# Shaping a nanobody against the nitrogen fixation protein NifT

A loop alanine, offering only a methyl group for a side chain, is the most distinctive residue of this site on NifT, a nitrogen fixation protein from Pseudomonadota. All three complementarity-determining regions (CDRs) of the starting nanobody converge on it.

Target sequence: MPEVILRRNAQGTLLCYVAKRDLEAAVVAMEHDAEDRWGGTLSLANGERFFIEPRSSRPALPVTLRANKV

Starting nanobody: EVQLVESGGGLVRAGGSLRLSCAASLRISDSTVFVMGWFRQDPGKEREFVAAIVMSNGVTSYPDSVKGRFTISKDNARNAVYLQMNNLKPEDTAVYYCAVLLVDRDSLEADFYWGQGTQVTVSS

Every structure and binding outcome here is predicted by computation, and none is measured. Numbering is sequential along each chain, with no antibody scheme applied. Residues belong to the nanobody unless assigned to the target.

The alanine is target Ala45, met by Val35, Ala52 and Leu101. Nearby, Val33 and Val103 rest on target Val28, and Ser61 hydrogen-bonds to the backbone of target Ala26. Each step modifies the current lead, the best design so far, which is initially the starting nanobody.

## Step 1. CDR2 and CDR3

V59P, S61G and L108V are together disfavored by the calculation, and the starting design stays. The variant has no reliable placement on the target. Previously Val59 lay against target Thr13, Ser61 against target Ala25, and Leu108 along target Ala29, Met30 and Glu31. Shortening two side chains may remove packing, while proline constrains the backbone.

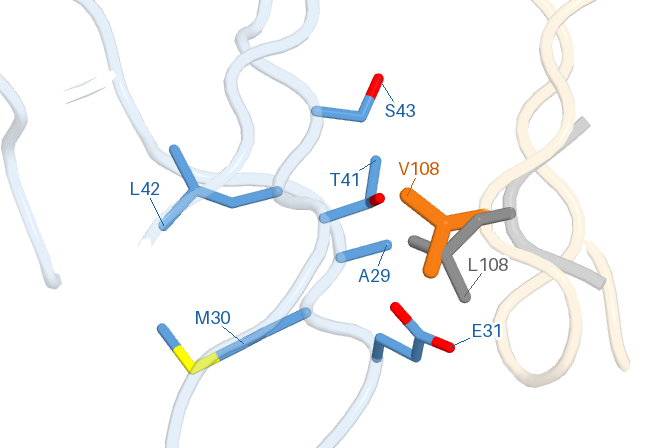
L108V beside target Ala29, Met30 and Glu31, with the old side chain gray, the new one orange and the target's residues blue. Dashes in these pictures mark polar contacts in a single prediction; the text follows the consensus of the predictions, so the two can differ.

## Step 2. CDR1 and CDR3

With S31G and A110Q, the modelled interaction gets stronger, and the variant becomes the current lead. Position 31 has no stable contact before or after. Ala110 also had none, but Gln110 hydrogen-bonds to the backbone of target Gly47 and lies against target Arg49. A long side chain ending in an amide suits this polar spot and plausibly explains the gain, although the glycine may contribute indirectly.

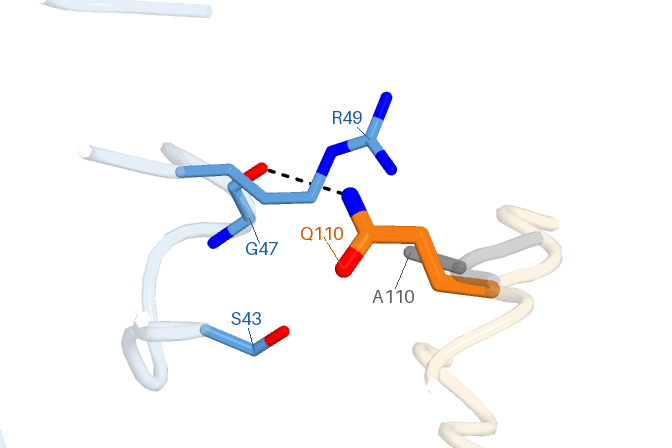
A110Q near target Ser43, Gly47 and Arg49.

## Step 3. CDR1 and CDR2

The calculation favors S29P, V33A and V54I, and all three are carried forward. Position 29 remains out of steady contact. Ala33 largely withdraws from target Val28, while Ile54 settles onto target Ala26 and Val28, which Val54 only grazed. The smaller residue may make room for the larger on this nonpolar patch.

Elsewhere, Val35 reaches target Val28, Val103 packs against target Ser43, and Asn57 gains a hydrogen bond to target Thr13. Framework Asp64 loses its packing and backbone hydrogen bond with target Asp22.

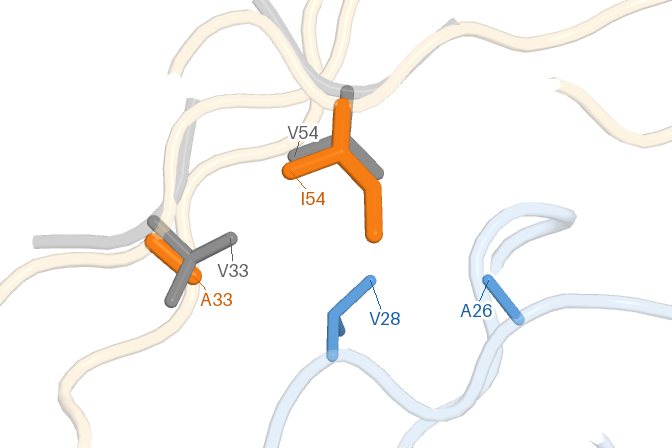
V54I and V33A beside target Ala26 and Val28.

## Step 4. CDR3

L101I and V103L weaken the modelled interaction and are dropped. Leu101 sat against target Ala45, whereas isoleucine, which branches closer to the backbone, only brushes that loop. Leu103 adds target Ala29 to its contacts, and Asp64 returns to target Asp22. However, Ile54 leaves target Val28, Leu108 leaves target Met30, and the Asn57 hydrogen bond disappears. Extra reach at one position may come at its neighbors' expense.

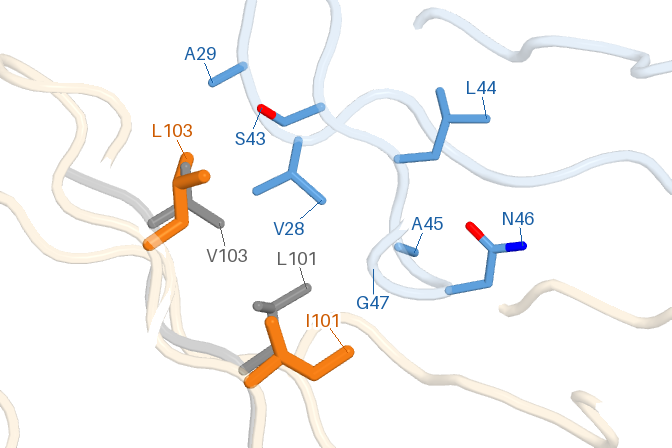
V103L and L101I with target Val28, Ala29, Ser43 and Ala45.

## Step 5. CDR2 and CDR3

V59G with L101N is strongly disfavored by the calculation, so the current lead stands. Glycine has no side chain to cover target Thr13, and Asn101 trades the packing on target Ala45 for glancing contact with target Leu44 and Gly47. Asn57 loses its hydrogen bond, and Val103 leaves target Ser43. Added packing by Gln110 on target Gly47 apparently cannot offset the loss of nonpolar surface.

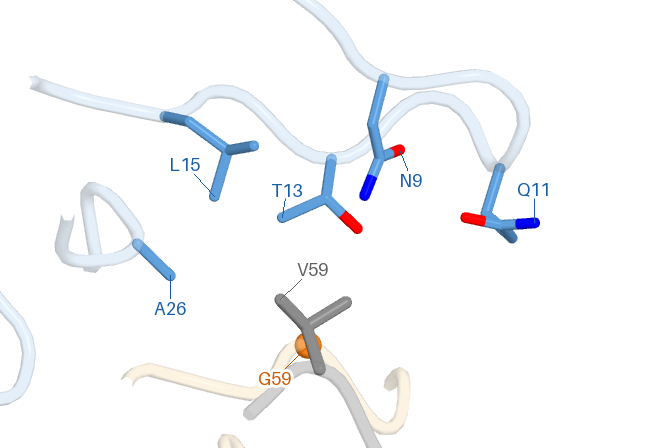
V59G near target Thr13, Leu15 and Ala26.

## Step 6. CDR1 and CDR2

A33Y and I54Y make the modelled interaction much weaker and are discarded. No dependable complex is predicted. Ala33 had only skimmed target Val28, while Ile54 covered it and target Ala26. Two aromatic rings probably overcrowd this small patch, though either might be responsible.

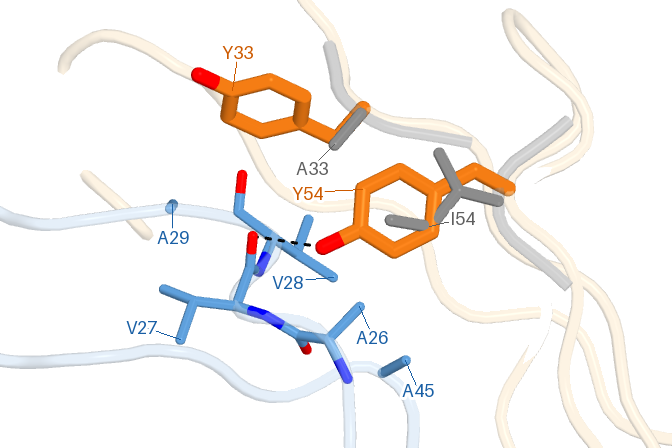
I54Y and A33Y near target Ala26 and Val28.

## Step 7. CDR2 and CDR3

The calculation disfavors N57Y with F112R, leaving the current lead in place. Tyr57 keeps no steady contact where asparagine hydrogen-bonded to target Thr13. Phe112 lay against target Gly47, where the absence of a side chain lets a ring approach the backbone, but the flexible, charged arginine only skirts target Asn46 and Gly47. Either loss could explain the decline, despite renewed packing of Asp64 on target Asp22.

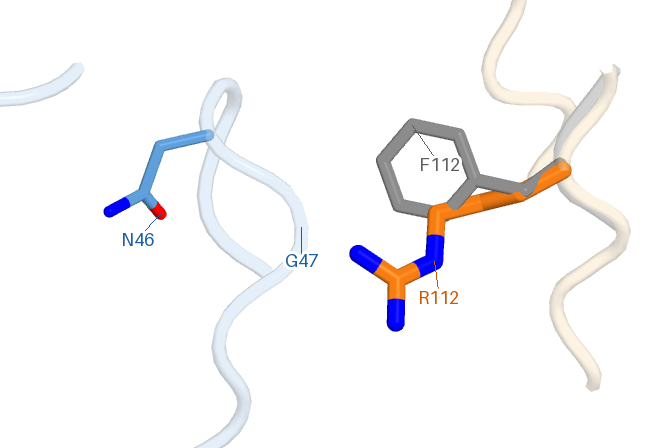
F112R beside target Asn46 and Gly47.

## Step 8. CDR2 and CDR3

Combining I54R, S61D and Q110L sharply weakens the modelled interaction, and none is kept. The variant's position is too uncertain to assign contacts. Arginine brings charge to the nonpolar patch at target Ala26 and Val28, and aspartate puts a carboxylate where serine met the target backbone. Leucine's side chain cannot reproduce the hydrogen bond to target Gly47. Each is a plausible liability.

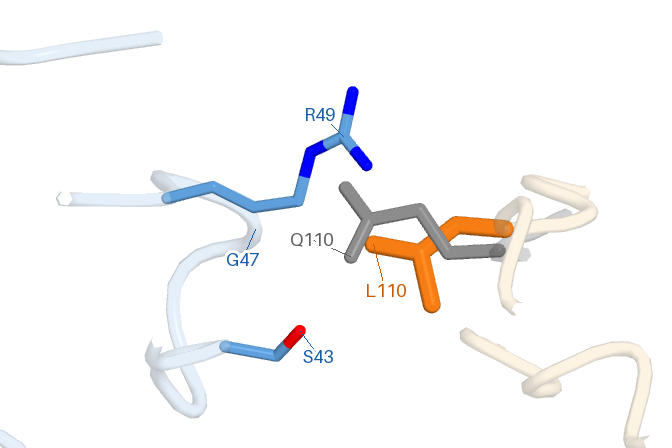
Q110L, laid onto the earlier design's pose, near target Ser43, Gly47 and Arg49.

## Step 9. CDR2 and CDR3

N57S and L101I are disfavored by the calculation and set aside. Serine, shorter than asparagine, does not hold the hydrogen bond to target Thr13, and Ile54 slips off target Ala26. As in step 4, Ile101 makes only marginal contact around target Ala45. The repetition suggests that leucine's shape matters as well as its hydrophobicity, although both variants also lose the bond from position 57.

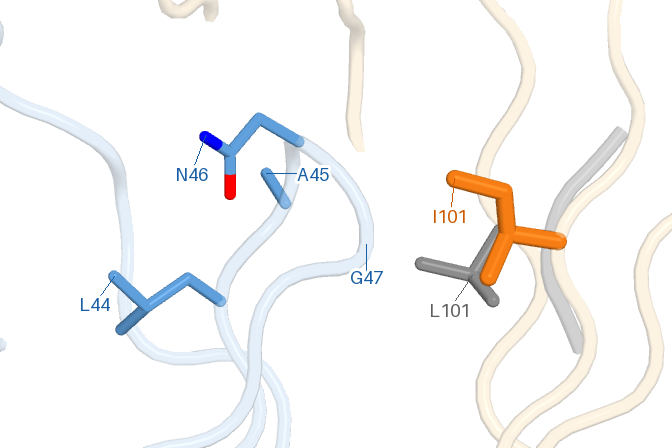
L101I beside target Leu44, Ala45, Asn46 and Gly47.

## Step 10. CDR2

With A52V, N57L and S61D, the modelled interaction is far weaker, and the current lead is retained. No credible arrangement emerges. Valine adds bulk where Ala52 already meets target Ala45, and leucine lacks the amide that bonded to target Thr13. Aspartate again replaces the serine beside target Ala25 and Ala26. Its recurrence makes it suspect, but it is never tested alone.

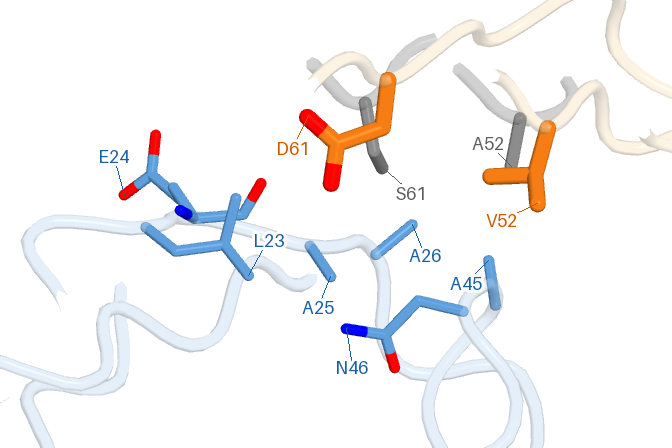
S61D and A52V near target Ala25, Ala26 and Ala45.

## Step 11. CDR2

The calculation strongly disfavors V59L with S61H, and both are abandoned. Locally little seems lost: Leu59 still covers target Thr13, and His61 keeps the serine's contacts while also reaching target Ala45. Yet Val35 comes away from target Val28, Ala52 from target Ala45, and Ile54 from target Ala26. The larger side chains may prop the two surfaces apart.

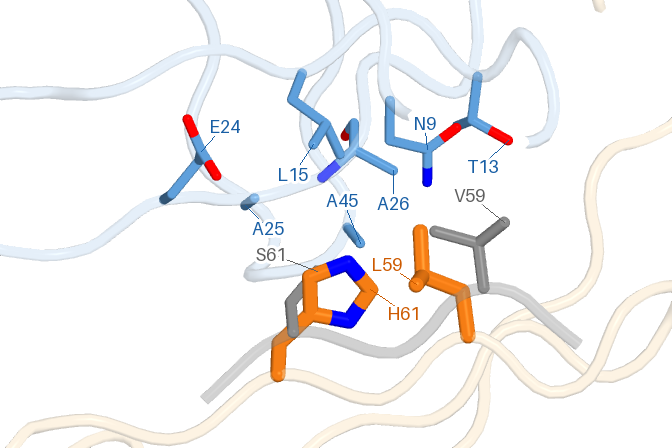
S61H and V59L with target Thr13, Ala25, Ala26 and Ala45.

## Step 12. CDR2 and CDR3

I54V, N57S and L108H leave the modelled interaction much weaker and are not adopted. Val54 scarcely reaches target Ala26 and Val28, and Ser57 again misses target Thr13. His108 keeps leucine's contacts with target Ala29, Met30 and Glu31 and adds backbone hydrogen bonds to the latter two, but gives up target Thr41. These new bonds seem unable to repay the accompanying losses.

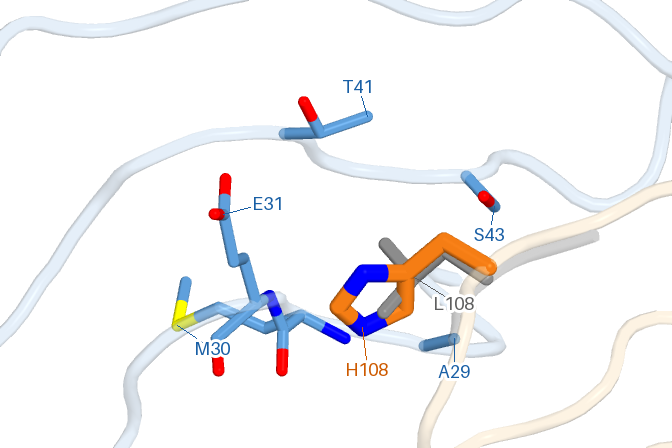
L108H beside target Ala29, Met30, Glu31 and Thr41.

## Step 13. CDR2 and CDR3

V59Y, V103W and L108W are heavily disfavored by the calculation, so nothing changes. The prediction settles on no clear complex. The original aliphatic residues fitted against target Thr13, Val28 and the stretch from Ala29 to Glu31, respectively. Three large rings probably exceed the available space.

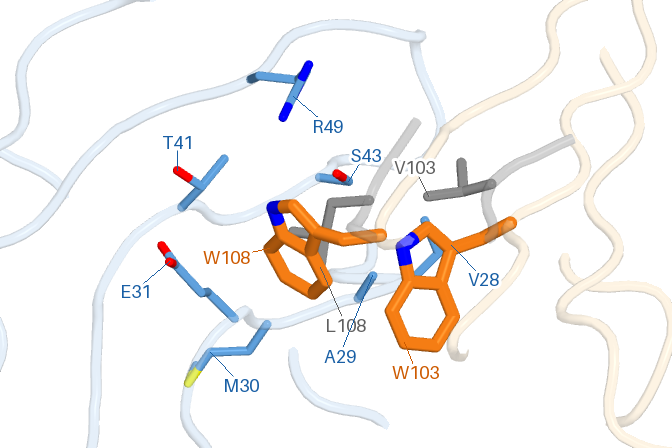
L108W and V103W near target Val28, Ala29, Glu31 and Ser43.

## Step 14. CDR1 and CDR3

The modelled interaction weakens greatly with V35L and L108R, and the pair is rejected. No trustworthy placement remains to show new contacts. Val35 bridged target Val28 and Ala45, where leucine's longer reach may not fit. Arginine replaces a nonpolar contact with a charged side chain, albeit near the acidic target Glu31. This step cannot separate the two effects.

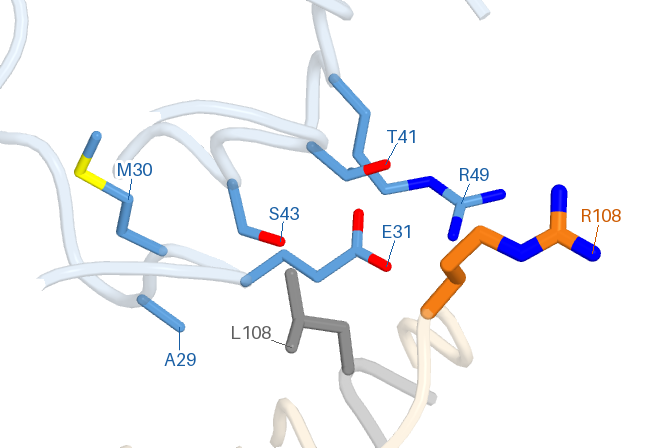
L108R, laid onto the earlier design's pose, near target Ala29, Glu31 and Thr41.

## Step 15. CDR3

V103N with R105P is strongly disfavored by the calculation and goes no further. The variant cannot be placed with confidence. Asparagine puts a polar amide where valine packed against target Val28 and Ser43. Arg105 only grazed target Val28, so any harm from proline would more likely arise through the shape of the loop.

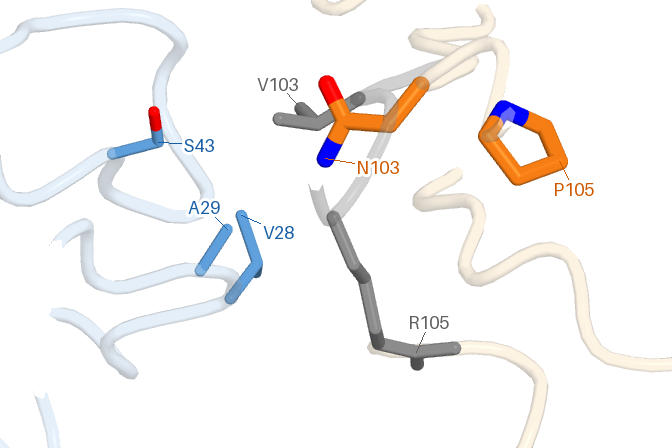
V103N and R105P, laid onto the earlier design's pose, near target Val28, Ala29 and Ser43.

## Step 16. CDR2

I54T and V59N yield a far weaker modelled interaction, and the current lead holds. The smaller, more polar Thr54 loses target Ala26 and hardly meets target Val28. Asn59 preserves the packing on target Thr13 and hydrogen-bonds to it, but Asn57 loses its own bond there. One polar contact apparently just replaces another while nonpolar coverage shrinks.

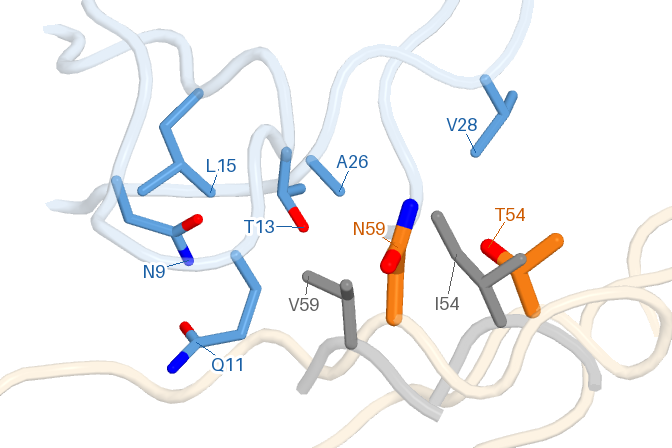
V59N and I54T with target Thr13, Ala26 and Val28.

## Step 17. CDR2 and CDR3

T60P and R105L are favored by the calculation, and this variant becomes the current lead. Position 60 has no steady contact in either form, and Leu105 only brushes target Val28 and Ala29, where arginine brushed the former. Asp64 regains its packing and backbone hydrogen bond with target Asp22, while Ile54 leaves target Val28 and Val103 leaves target Ser43. These contacts do not clearly explain the gain. Proline may stiffen CDR2, or leucine may better suit the nonpolar surroundings.

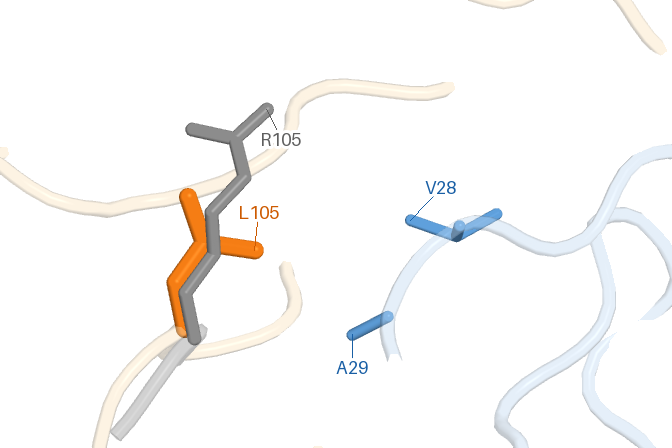
R105L near target Val28 and Ala29.

## Step 18. CDR1 and CDR3

With V35I, L108R and F112L, the modelled interaction is essentially unchanged, and the replacements are not taken up. Ile35 bridges target Val28 and Ala45 as valine did. Arg108 retains target Glu31 and exchanges target Thr41 for Ala29, while Leu112 loses the contact with target Gly47. Arginine is thus tolerated in this setting, which turns suspicion in step 14 toward Leu35, although the surrounding sequence differs.

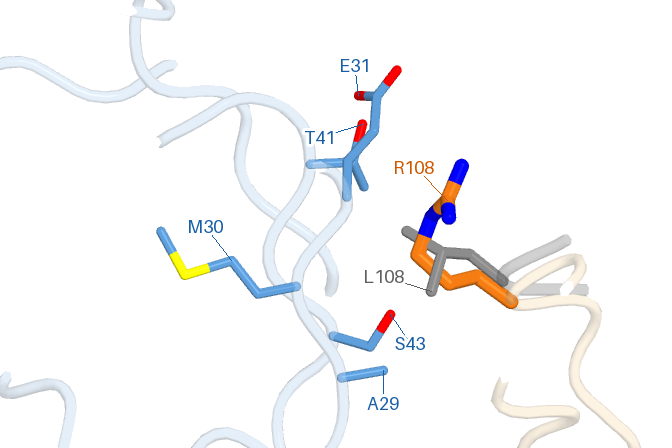
L108R beside target Ala29, Glu31 and Thr41.

## Step 19. CDR2 and CDR3

The calculation strongly disfavors S61T, L101Q and F112L, and the current lead survives. No well-defined complex is obtained. Threonine adds a methyl group beside target Ala25 and Ala26, and glutamine brings an amide to the nonpolar contact with target Ala45. Since Leu112, replacing the ring on target Gly47, was tolerated in step 18, the other two replacements are the likelier causes.

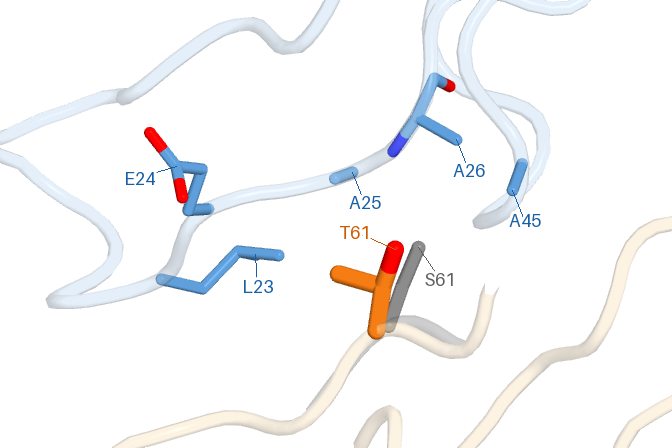
S61T, laid onto the earlier design's pose, near target Ala25, Ala26 and Ala45.

## The resulting design

The best design is that of step 17, carrying S29P, S31G, V33A, V54I, T60P, R105L and A110Q. The calculation favors it by a large margin over the start and predicts its interface with confidence.

Final nanobody: EVQLVESGGGLVRAGGSLRLSCAASLRIPDGTAFVMGWFRQDPGKEREFVAAIIMSNGVPSYPDSVKGRFTISKDNARNAVYLQMNNLKPEDTAVYYCAVLLVDLDSLEQDFYWGQGTQVTVSS

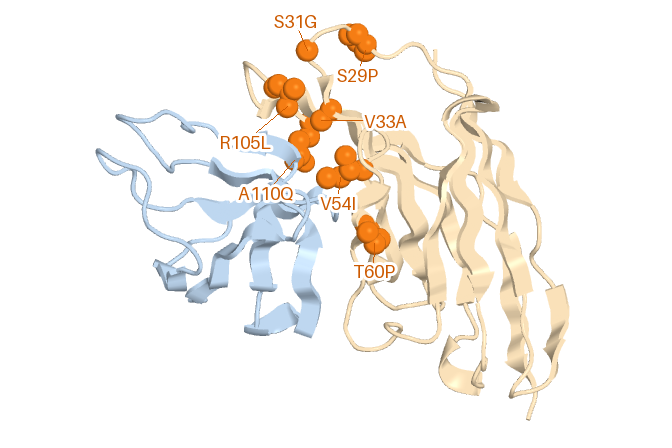
The whole final complex, with the target pale blue, the nanobody pale orange and side chains that differ from the start as orange spheres.

## What the target asks of a binder

Because replacements always came in groups, these preferences are inferred. The predictions favor modest nonpolar side chains around target Ala26, Val28 and Ala45: valine or isoleucine at 35, alanine at 52, isoleucine at 54, leucine at 101 and valine at 103. Val59 covers target Thr13, and framework Phe49, never varied, rests on target Leu23 and Asn46.

Around this core, they favor polar groups of the appropriate length. Asn57 bonds to target Thr13, the small Ser61 to the backbone of target Ala26, and Gln110 to target Ser43 and the backbone of Gly47. Asp64 forms a backbone hydrogen bond with target Asp22 despite their like charges. Leu108 and Phe112 add packing but appear more tolerant of change.

The predictions argue against added aromatic bulk near target Val28 and Thr13, and against polar or charged residues at 54, 101 and 103. Every variant altering Asn57, Val59, Ser61 or Leu101 is disfavored. Above all, they discourage gaining a contact at the cost of the close packing around it.